Interviewer: A lone tryptophan sits among the helices that form this site on the bacterial ribonuclease VapC.

The target sequence is: MVIDTSAILAWLKGEPERERIVAAIEANPVRRVSAVSLMEAHIVIRSRERPGMISKLHAFLEIIDAIIVPFDEGQAHVAAEAFRRYGKGQKHPAQLNMGYCAVYALARQVNEPLLFIGGDFARTDLVTC

The starting minibinder, 93 residues long, is: MNALEKEYIVLAEIKAAKPELAVWRAKVRALEAKGLGNLSAAESAELAANRDKVAILEVLIDYLEHRVPEEKEEAAEEEWDRRGGGGHHHHRQ

A model of the two together, with the target as the first chain:
């Protein structure tokens, strides 16, 4: 599975989706997180969050045995194409930012279901979990 | 492994983790009680390391308490029926 930043943050903030997130993780023994998602989570936590949330981010990733996947050239090509495809009508929801395209590219590269919270990936061709 | 055995393993992990968390929390509190401005560089590094251990144990317990509904549901239903709880544990609408 690929885990988006939105699911990581929902878990850490104690959002109602916690039980669904755990069920999806337990159903998928290989858990991948884009290095871009890790960077994004750090930025969001440092801008908005309490002391110790960075430690909890790292603890969560350790507990689920997350694989941090580097952003590579193959992913860059797929991410650029995703931006072109889902950027059609620039009034579309903000689900087409660079972070979303990086997660899309990883999920396509590994051909694995995506775990996310909210609506940003709902209009893509990705398999979700 | 059946659902009851899986739930028993998860409950045993939670039970083992809670005393460890209490030990590490006490180590953190002892250093905090000195006053953060009064810590040496070595004590400041120890406090950070001990806070990280607390975070790991807190997240572990939290995660295990939300572990796979299938395993929890099966074990909880068997336990609930045995204790006469009426089977209402997991059918919240």
């Amino acid at each position: 599975m690929v885990i988006d930043t939105s699911a990581i943050l929902a878990w850490l903030k104690g959002e109602p989706e916690r039980e669904r997130i755990v069920a999806a993780i337990e159903a998928n023994p290989v858990r991948r997180v884009s290095a871009v998602s890790l960077m994004e989570a750090h930025i969001v936590i440092r801008s908005r969050e309490r002391p110790g949330m960075i430690s909890k981010l790292h603890a969560f990733l350790e507990i689920i045995d997350a694989i941090i996947v580097p952003f590579d050239e193959g992913q860059a090509h797929v991410a650029a194409e995703a931006f072109r495809r889902y950027g059609k009508g620039q009034k579309h929801p903000a689900q087409l930012n660079m972070g979303y395209c990086a997660v899309y590219a990883l999920a396509r590269q590994v051909n694995e279901p995506l775990l996310f919270i909210g609506g940003d990936f709902a209009r893509t061709d990705l398999v979700t979990c | 492994m059946n659902a009851l055995e899986k739930e028993y393993i998860v409950l045993a992990e939670i039970k083992a983790a809670k005393p460890e968390l209490a030990v590490w929390r006490a180590k953190v509190r002892a250093l905090e009680a000195k006053g953060l401005g009064n810590l040496s560089a070595a004590e400041s590094a120890e406090l950070a390391a001990n806070r990280d251990k607390v975070a790991i144990l807190e997240v572990l317990i939290d995660y295990l308490e939300h572990r796979v509904p299938e395993e929890k549901e099966e074990a909880a239903e068997e336990e609930w029926d045995r204790r006469g709880g009426g089977g209402h544990h997991h059918h919240r609408q």

How do they meet?

Designer: Through the binder's second helix. Its Y63 lies against that tryptophan, target W11, and nearby nonpolar side chains, with salt bridges on either side. All structures and binding effects here are computed predictions, not laboratory measurements.

Interviewer: How do the binder mutations I56->Y and Y63->H change affinity for the target?

Designer: They are predicted to lower it sharply. Binder I56 originally touches target A59, while Y63 contacts target W11, V22, F60, I63 and I64 and hydrogen-bonds to E26. The mutant has no reliable placement. Histidine may suit that nonpolar patch poorly, but either mutation could be responsible.

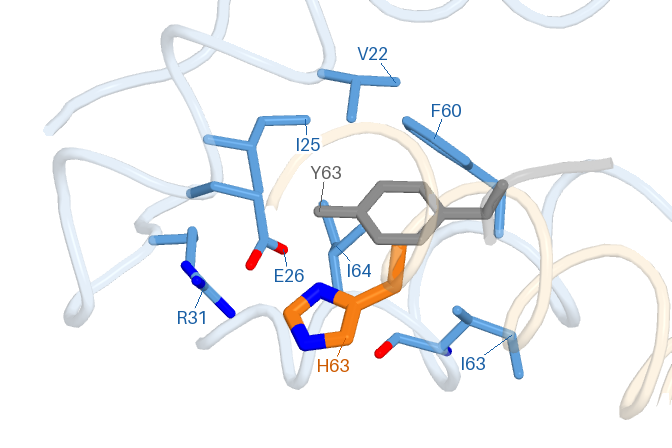
Y63->H overlaid on the earlier pose, with the old side chain gray, the new one orange, and target V22, E26, F60, I63 and I64 blue. Throughout, dashed lines are the polar contacts of just the one model drawn; a bond that most other predictions lack is treated as absent in the text.

Interviewer: Would L60->M with V68->Y be considered affinity-maturing?

Designer: No, predicted affinity erodes. Binder L60 rests on target I63, and V68 has no lasting contact. The mutant's bound arrangement is uncertain, so the contacts cannot say which mutation hurts.

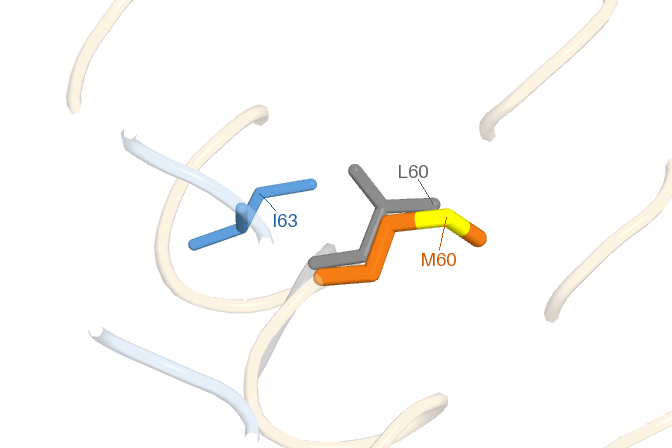
L60->M beside target I63.

Interviewer: Is binding preserved, improved or reduced following A55->S and L60->I?

Designer: Greatly reduced, in the prediction. Binder A55 lies against target S55 and K56, and L60 against I63, but the mutant finds no dependable fit. Serine and isoleucine both favor helices less than the residues they replace, which may contribute.

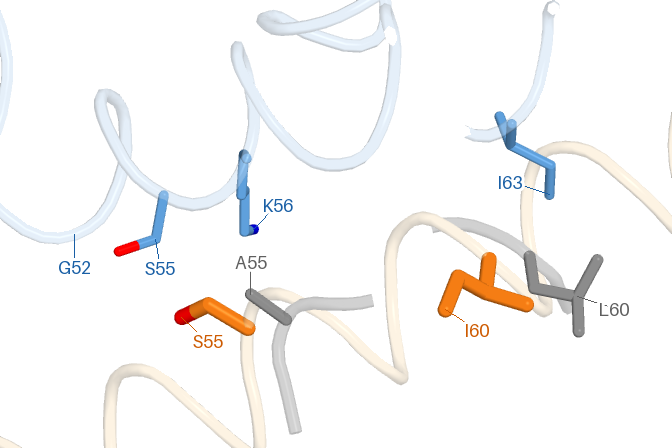
A55->S and L60->I with target G52, S55, K56 and I63.

Interviewer: Would Y63->V with V68->K tighten or loosen the grip?

Designer: Loosen it severely, by prediction. The binder's most widely connected side chain shrinks, a position without steady contact gains a charge, and no convincing complex remains. I suspect the lost ring, though this pair doesn't isolate it.

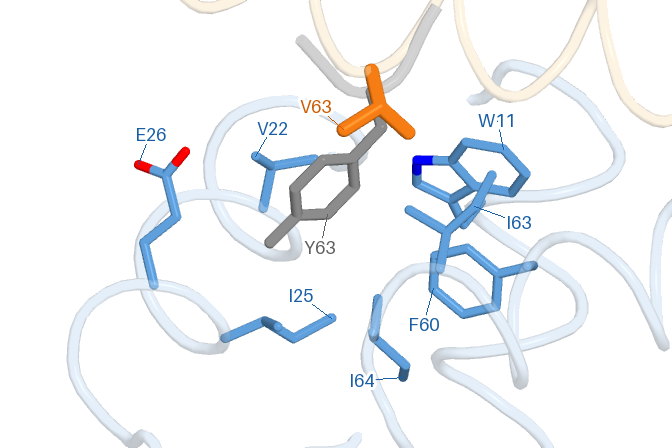
Y63->V among target W11, V22, E26, F60 and I64.

Interviewer: What do A55->L and I56->T do to affinity?

Designer: Predicted affinity is about unchanged. Leucine keeps target S55 but loses K56, and threonine only grazes target A59, E62 and I63. Binder D52 loses its hydrogen bond to target S55, and E58 its salt bridge to target K56, while binder R67 gains target V22. The start remains the working design.

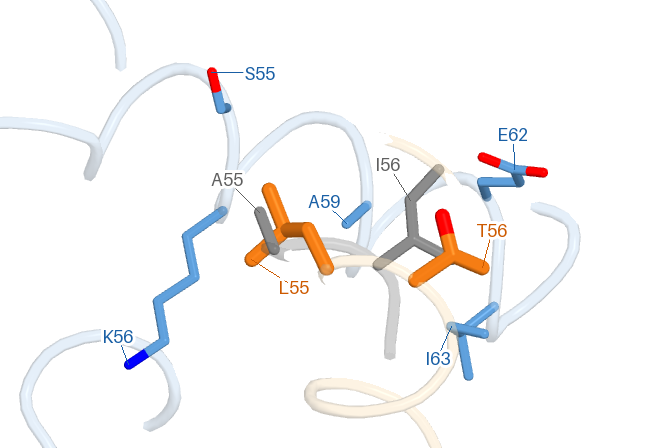
A55->L and I56->T with target S55, K56, A59, E62 and I63.

Interviewer: Would H66->I mature affinity?

Designer: Yes, modelled affinity rises. Histidine touches target R18 and V22; isoleucine keeps both and adds E19. A branched hydrocarbon plausibly fits well against the valine and the carbon stems of those charged residues. This mutant becomes the working design.

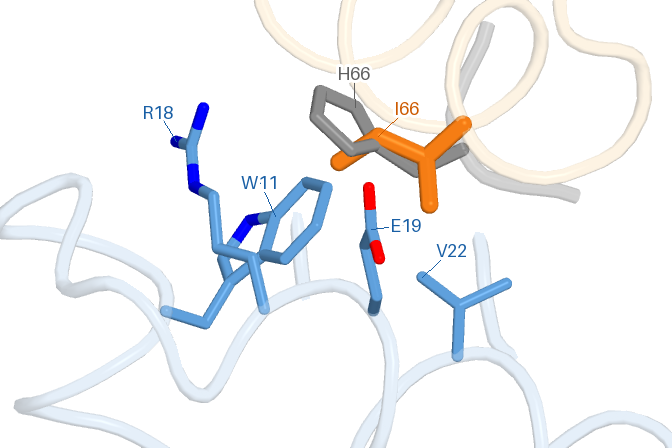
H66->I with target W11, R18, E19 and V22.

Interviewer: On that background, is binding preserved, improved or reduced by Y63->V alone?

Designer: Predicted binding is drastically reduced. Tyrosine here reaches target W11, V22, I25, E26, F60 and I64, hydrogen-bonding to E26. Valine keeps only W11. It appears too short to span the patch, and it has no hydroxyl to offer.

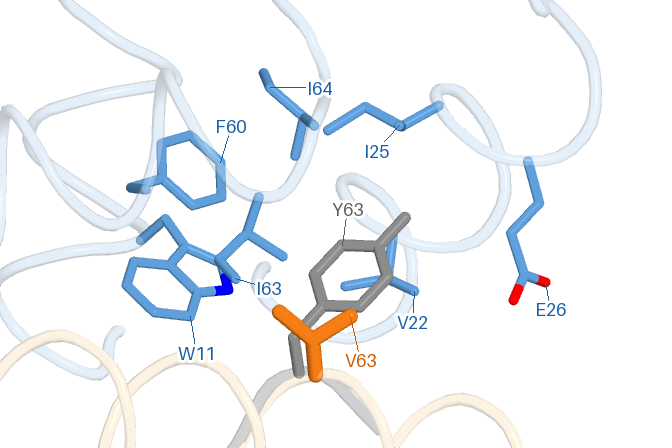
Y63->V with target W11, V22, I25, E26, F60 and I64.

Interviewer: Would A55->N tighten or loosen the grip?

Designer: Neither, according to the prediction. Asparagine stays against target K56 and hydrogen-bonds to target S55, but binder D52 loses its own bond to that serine. It looks like an even trade, and the working design keeps alanine.

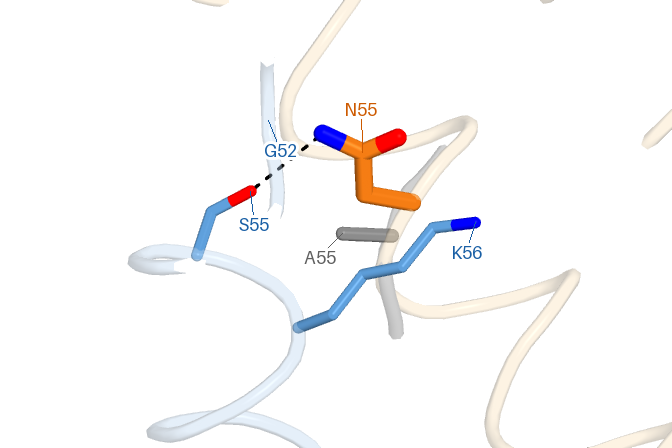
A55->N near target G52, S55 and K56.

Interviewer: How does A55->K with I66->L change affinity?

Designer: It is expected to lower it. Lysine retains alanine's contacts, but binder D52 and E58 lose their polar links to target S55 and K56. Leucine holds target R18 and V22 while losing E19. Those polar links also vanish in the A55->L pair at no net cost, so leucine's shape or a positive charge beside target K56 may matter more.

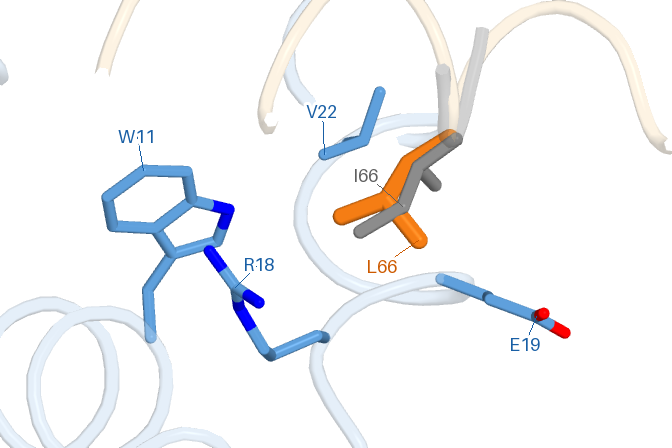
I66->L with target W11, R18, E19 and V22.

Interviewer: Does I56->Y on its own count as affinity-maturing?

Designer: Yes, it matures computed affinity. Isoleucine reaches only target A59, whereas tyrosine also covers E62 and I63, presumably burying more of that helix. This points to Y63->H as the likely problem in the first mutant. The working design takes Y56.

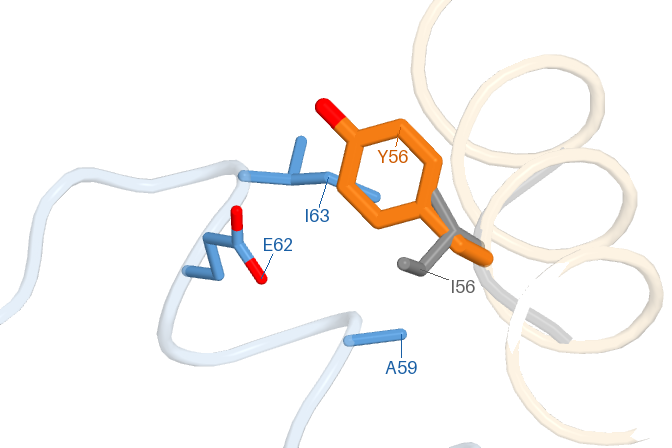
I56->Y against target A59, E62 and I63.

Interviewer: Is binding preserved, improved or reduced after A55->N plus E70->V?

Designer: Improved, as modelled. Binder A55 here touches only target S55; asparagine adds a hydrogen bond to it and contact with K56. Binder E70 has no steady partner, but valine meets target A23. Binder R67 also gains target V22, though binder E71 approaches the like-charged target E26. The earlier flat result for A55->N hints that valine helps, but the background differs. Both mutations carry forward.

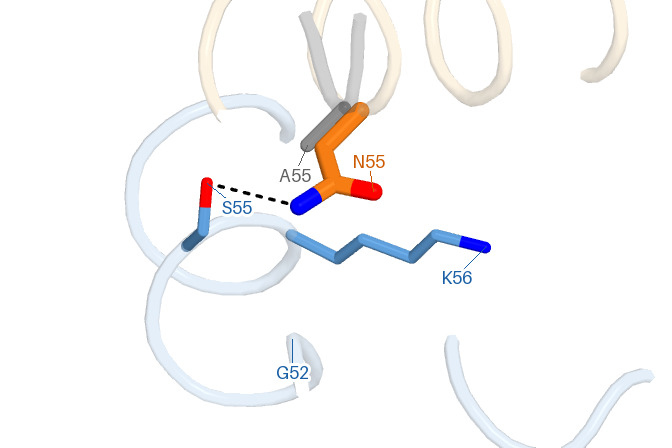
A55->N alongside target G52, S55 and K56.

Interviewer: Would D62->A with E73->R tighten or loosen the hold?

Designer: Neither is predicted. Alanine still touches target W11 but gives up the salt bridge to R18. Binder position 73, previously unengaged, forms one with target E19, which binder V70 now touches too. The working design takes neither mutation.

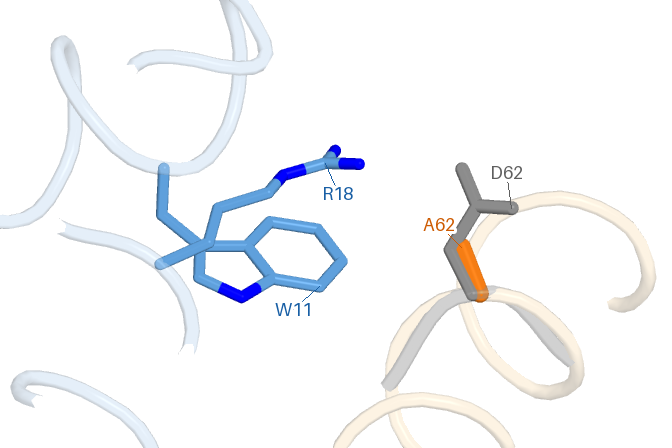
D62->A with target W11 and R18.

Interviewer: How does D62->A alone change affinity?

Designer: It probably leaves it unchanged, the prediction says. The bridge to target R18 goes again, contact with W11 stays, and binder V59 also reaches that tryptophan. The bridge seems dispensable, perhaps because water competes for its charges. With nothing gained, D62 stays.

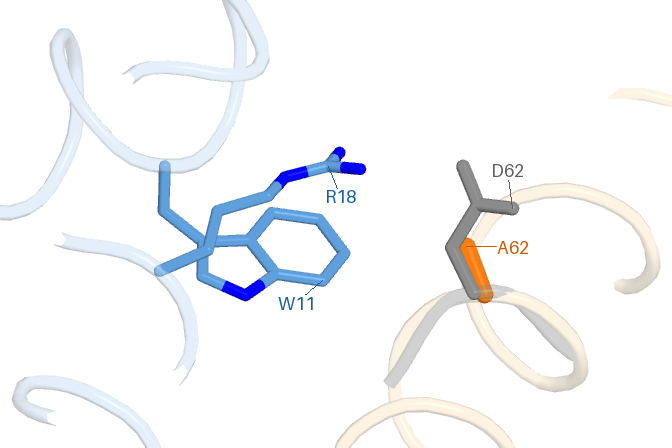
D62->A beside target W11 and R18.

Interviewer: Would N55->Y with V59->E be an affinity-maturing change?

Designer: No, expected affinity erodes badly. Binder N55 hydrogen-bonds to target S55, and V59 nestles among target K56, A59, F60 and I63. The mutant cannot be placed with confidence. Burying a carboxylate in that largely nonpolar spot is probably costly, although the bulky tyrosine could also contribute.

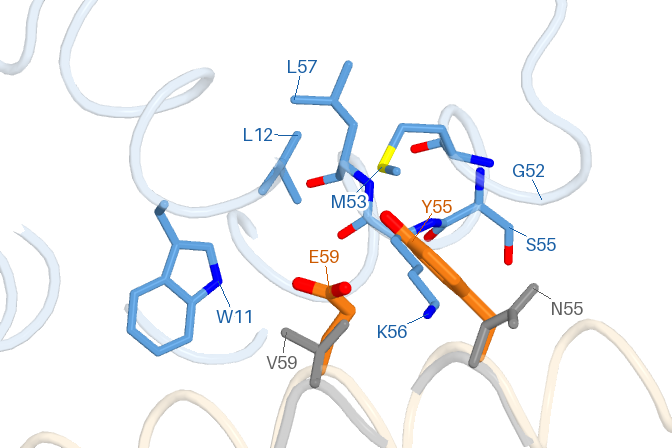
V59->E and N55->Y overlaid on the earlier pose, with target W11, G52, S55 and K56.

Interviewer: Is binding preserved, improved or reduced with D62->A and I66->H together?

Designer: Roughly preserved, computationally. Alanine drops the bridge to target R18, and histidine keeps target R18, E19 and V22 but loses W11, which I66 reaches in the working design. Binder V59 gains target W11 and binder P69 gains target E19, possibly compensating. The pair is not kept.

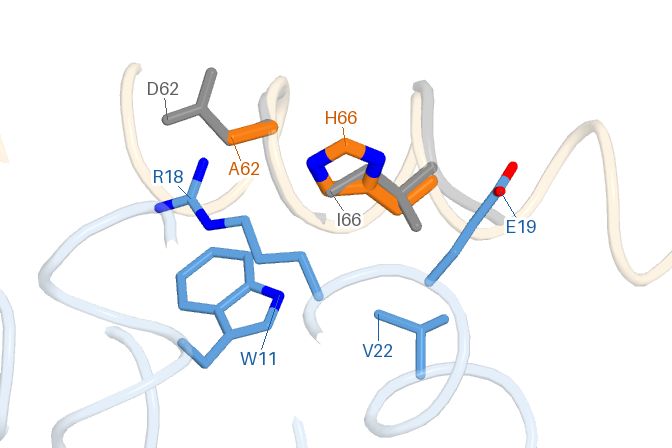
I66->H and D62->A with target W11, R18, E19 and V22.

Interviewer: And would I66->H alone tighten or loosen the grip?

Designer: Loosen it, in the model. Histidine touches the same target residues as isoleucine, but binder R67 loses target V22 and V70 loses target A23, while binder E71 no longer sits near target E26. That end of the helix may sit less snugly. The contacts don't settle why histidine is tolerated alongside D62->A.

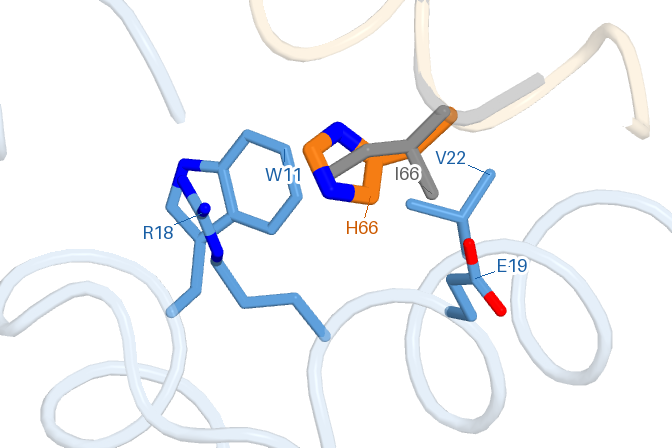
I66->H among target W11, R18, E19 and V22.

Interviewer: What does N55->D do to affinity?

Designer: Little or nothing, by prediction. Aspartate is similar in shape and keeps both the hydrogen bond to target S55 and the packing with S55 and K56. Its charge brings no evident benefit, so N55 stays.

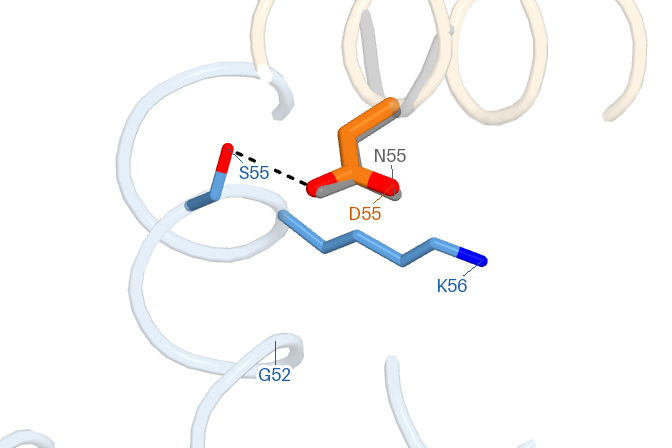
N55->D near target G52, S55 and K56.

Interviewer: Would E7->L with E73->R mature affinity?

Designer: Yes, predicted affinity improves, and both are kept. Neither glutamate has a steady target contact. R73 forms a salt bridge with target E19, which binder P69 now touches, while L7, on the binder's first helix, stays out of the interface. The bridge is an appealing explanation, but it brings no gain alongside D62->A, and L7 might act indirectly, so neither gets sole credit.

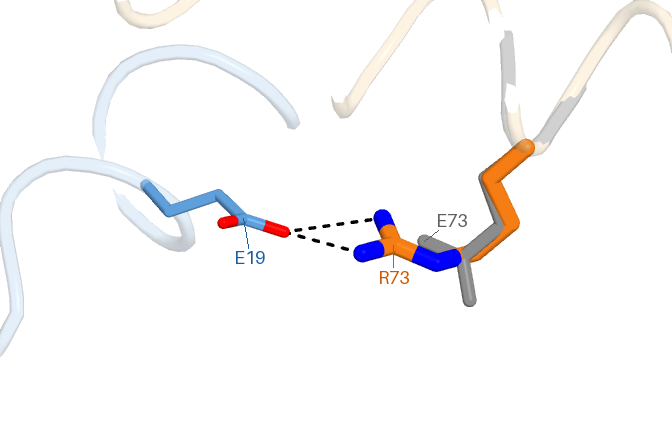
E73->R with target E19.

Interviewer: Which design ranks highest overall?

Designer: The one carrying E7->L, A55->N, I56->Y, H66->I, E70->V and E73->R. It is predicted to bind far better than the start, with a confidently modelled interface.

Its sequence is: MNALEKLYIVLAEIKAAKPELAVWRAKVRALEAKGLGNLSAAESAELAANRDKVNYLEVLIDYLEIRVPVEKREAAEEEWDRRGGGGHHHHRQ

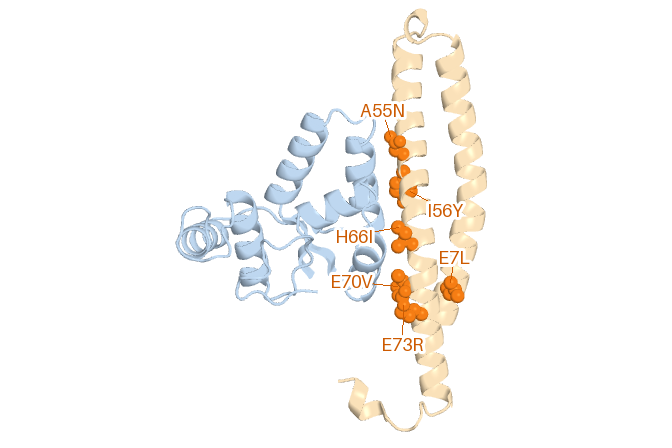
The final complex, with the target pale blue, the binder pale orange, and side chains that differ from the start as orange spheres.

Interviewer: So what does this target want from a binder?

Designer: The predictions favor a helix anchored by tyrosine at binder position 63, spanning the patch around target W11 and F60 and hydrogen-bonding to E26. Around it, they favor nonpolar V59 and L60, isoleucine at 66 against target V22, and another tyrosine at 56 across target A59, E62 and I63.

Toward the edges, the favored binder has valine at 70 against target A23 and arginine at 73 facing target E19, though neither is assessed alone. Binder position 55 accepts alanine, asparagine or aspartate, and 62 can do without its salt bridge.

The clearest thing to avoid is shrinking binder Y63, followed by a lone return to histidine at 66. A charge at 59 and replacements for L60 also look unfavorable, though that evidence comes only from paired mutations.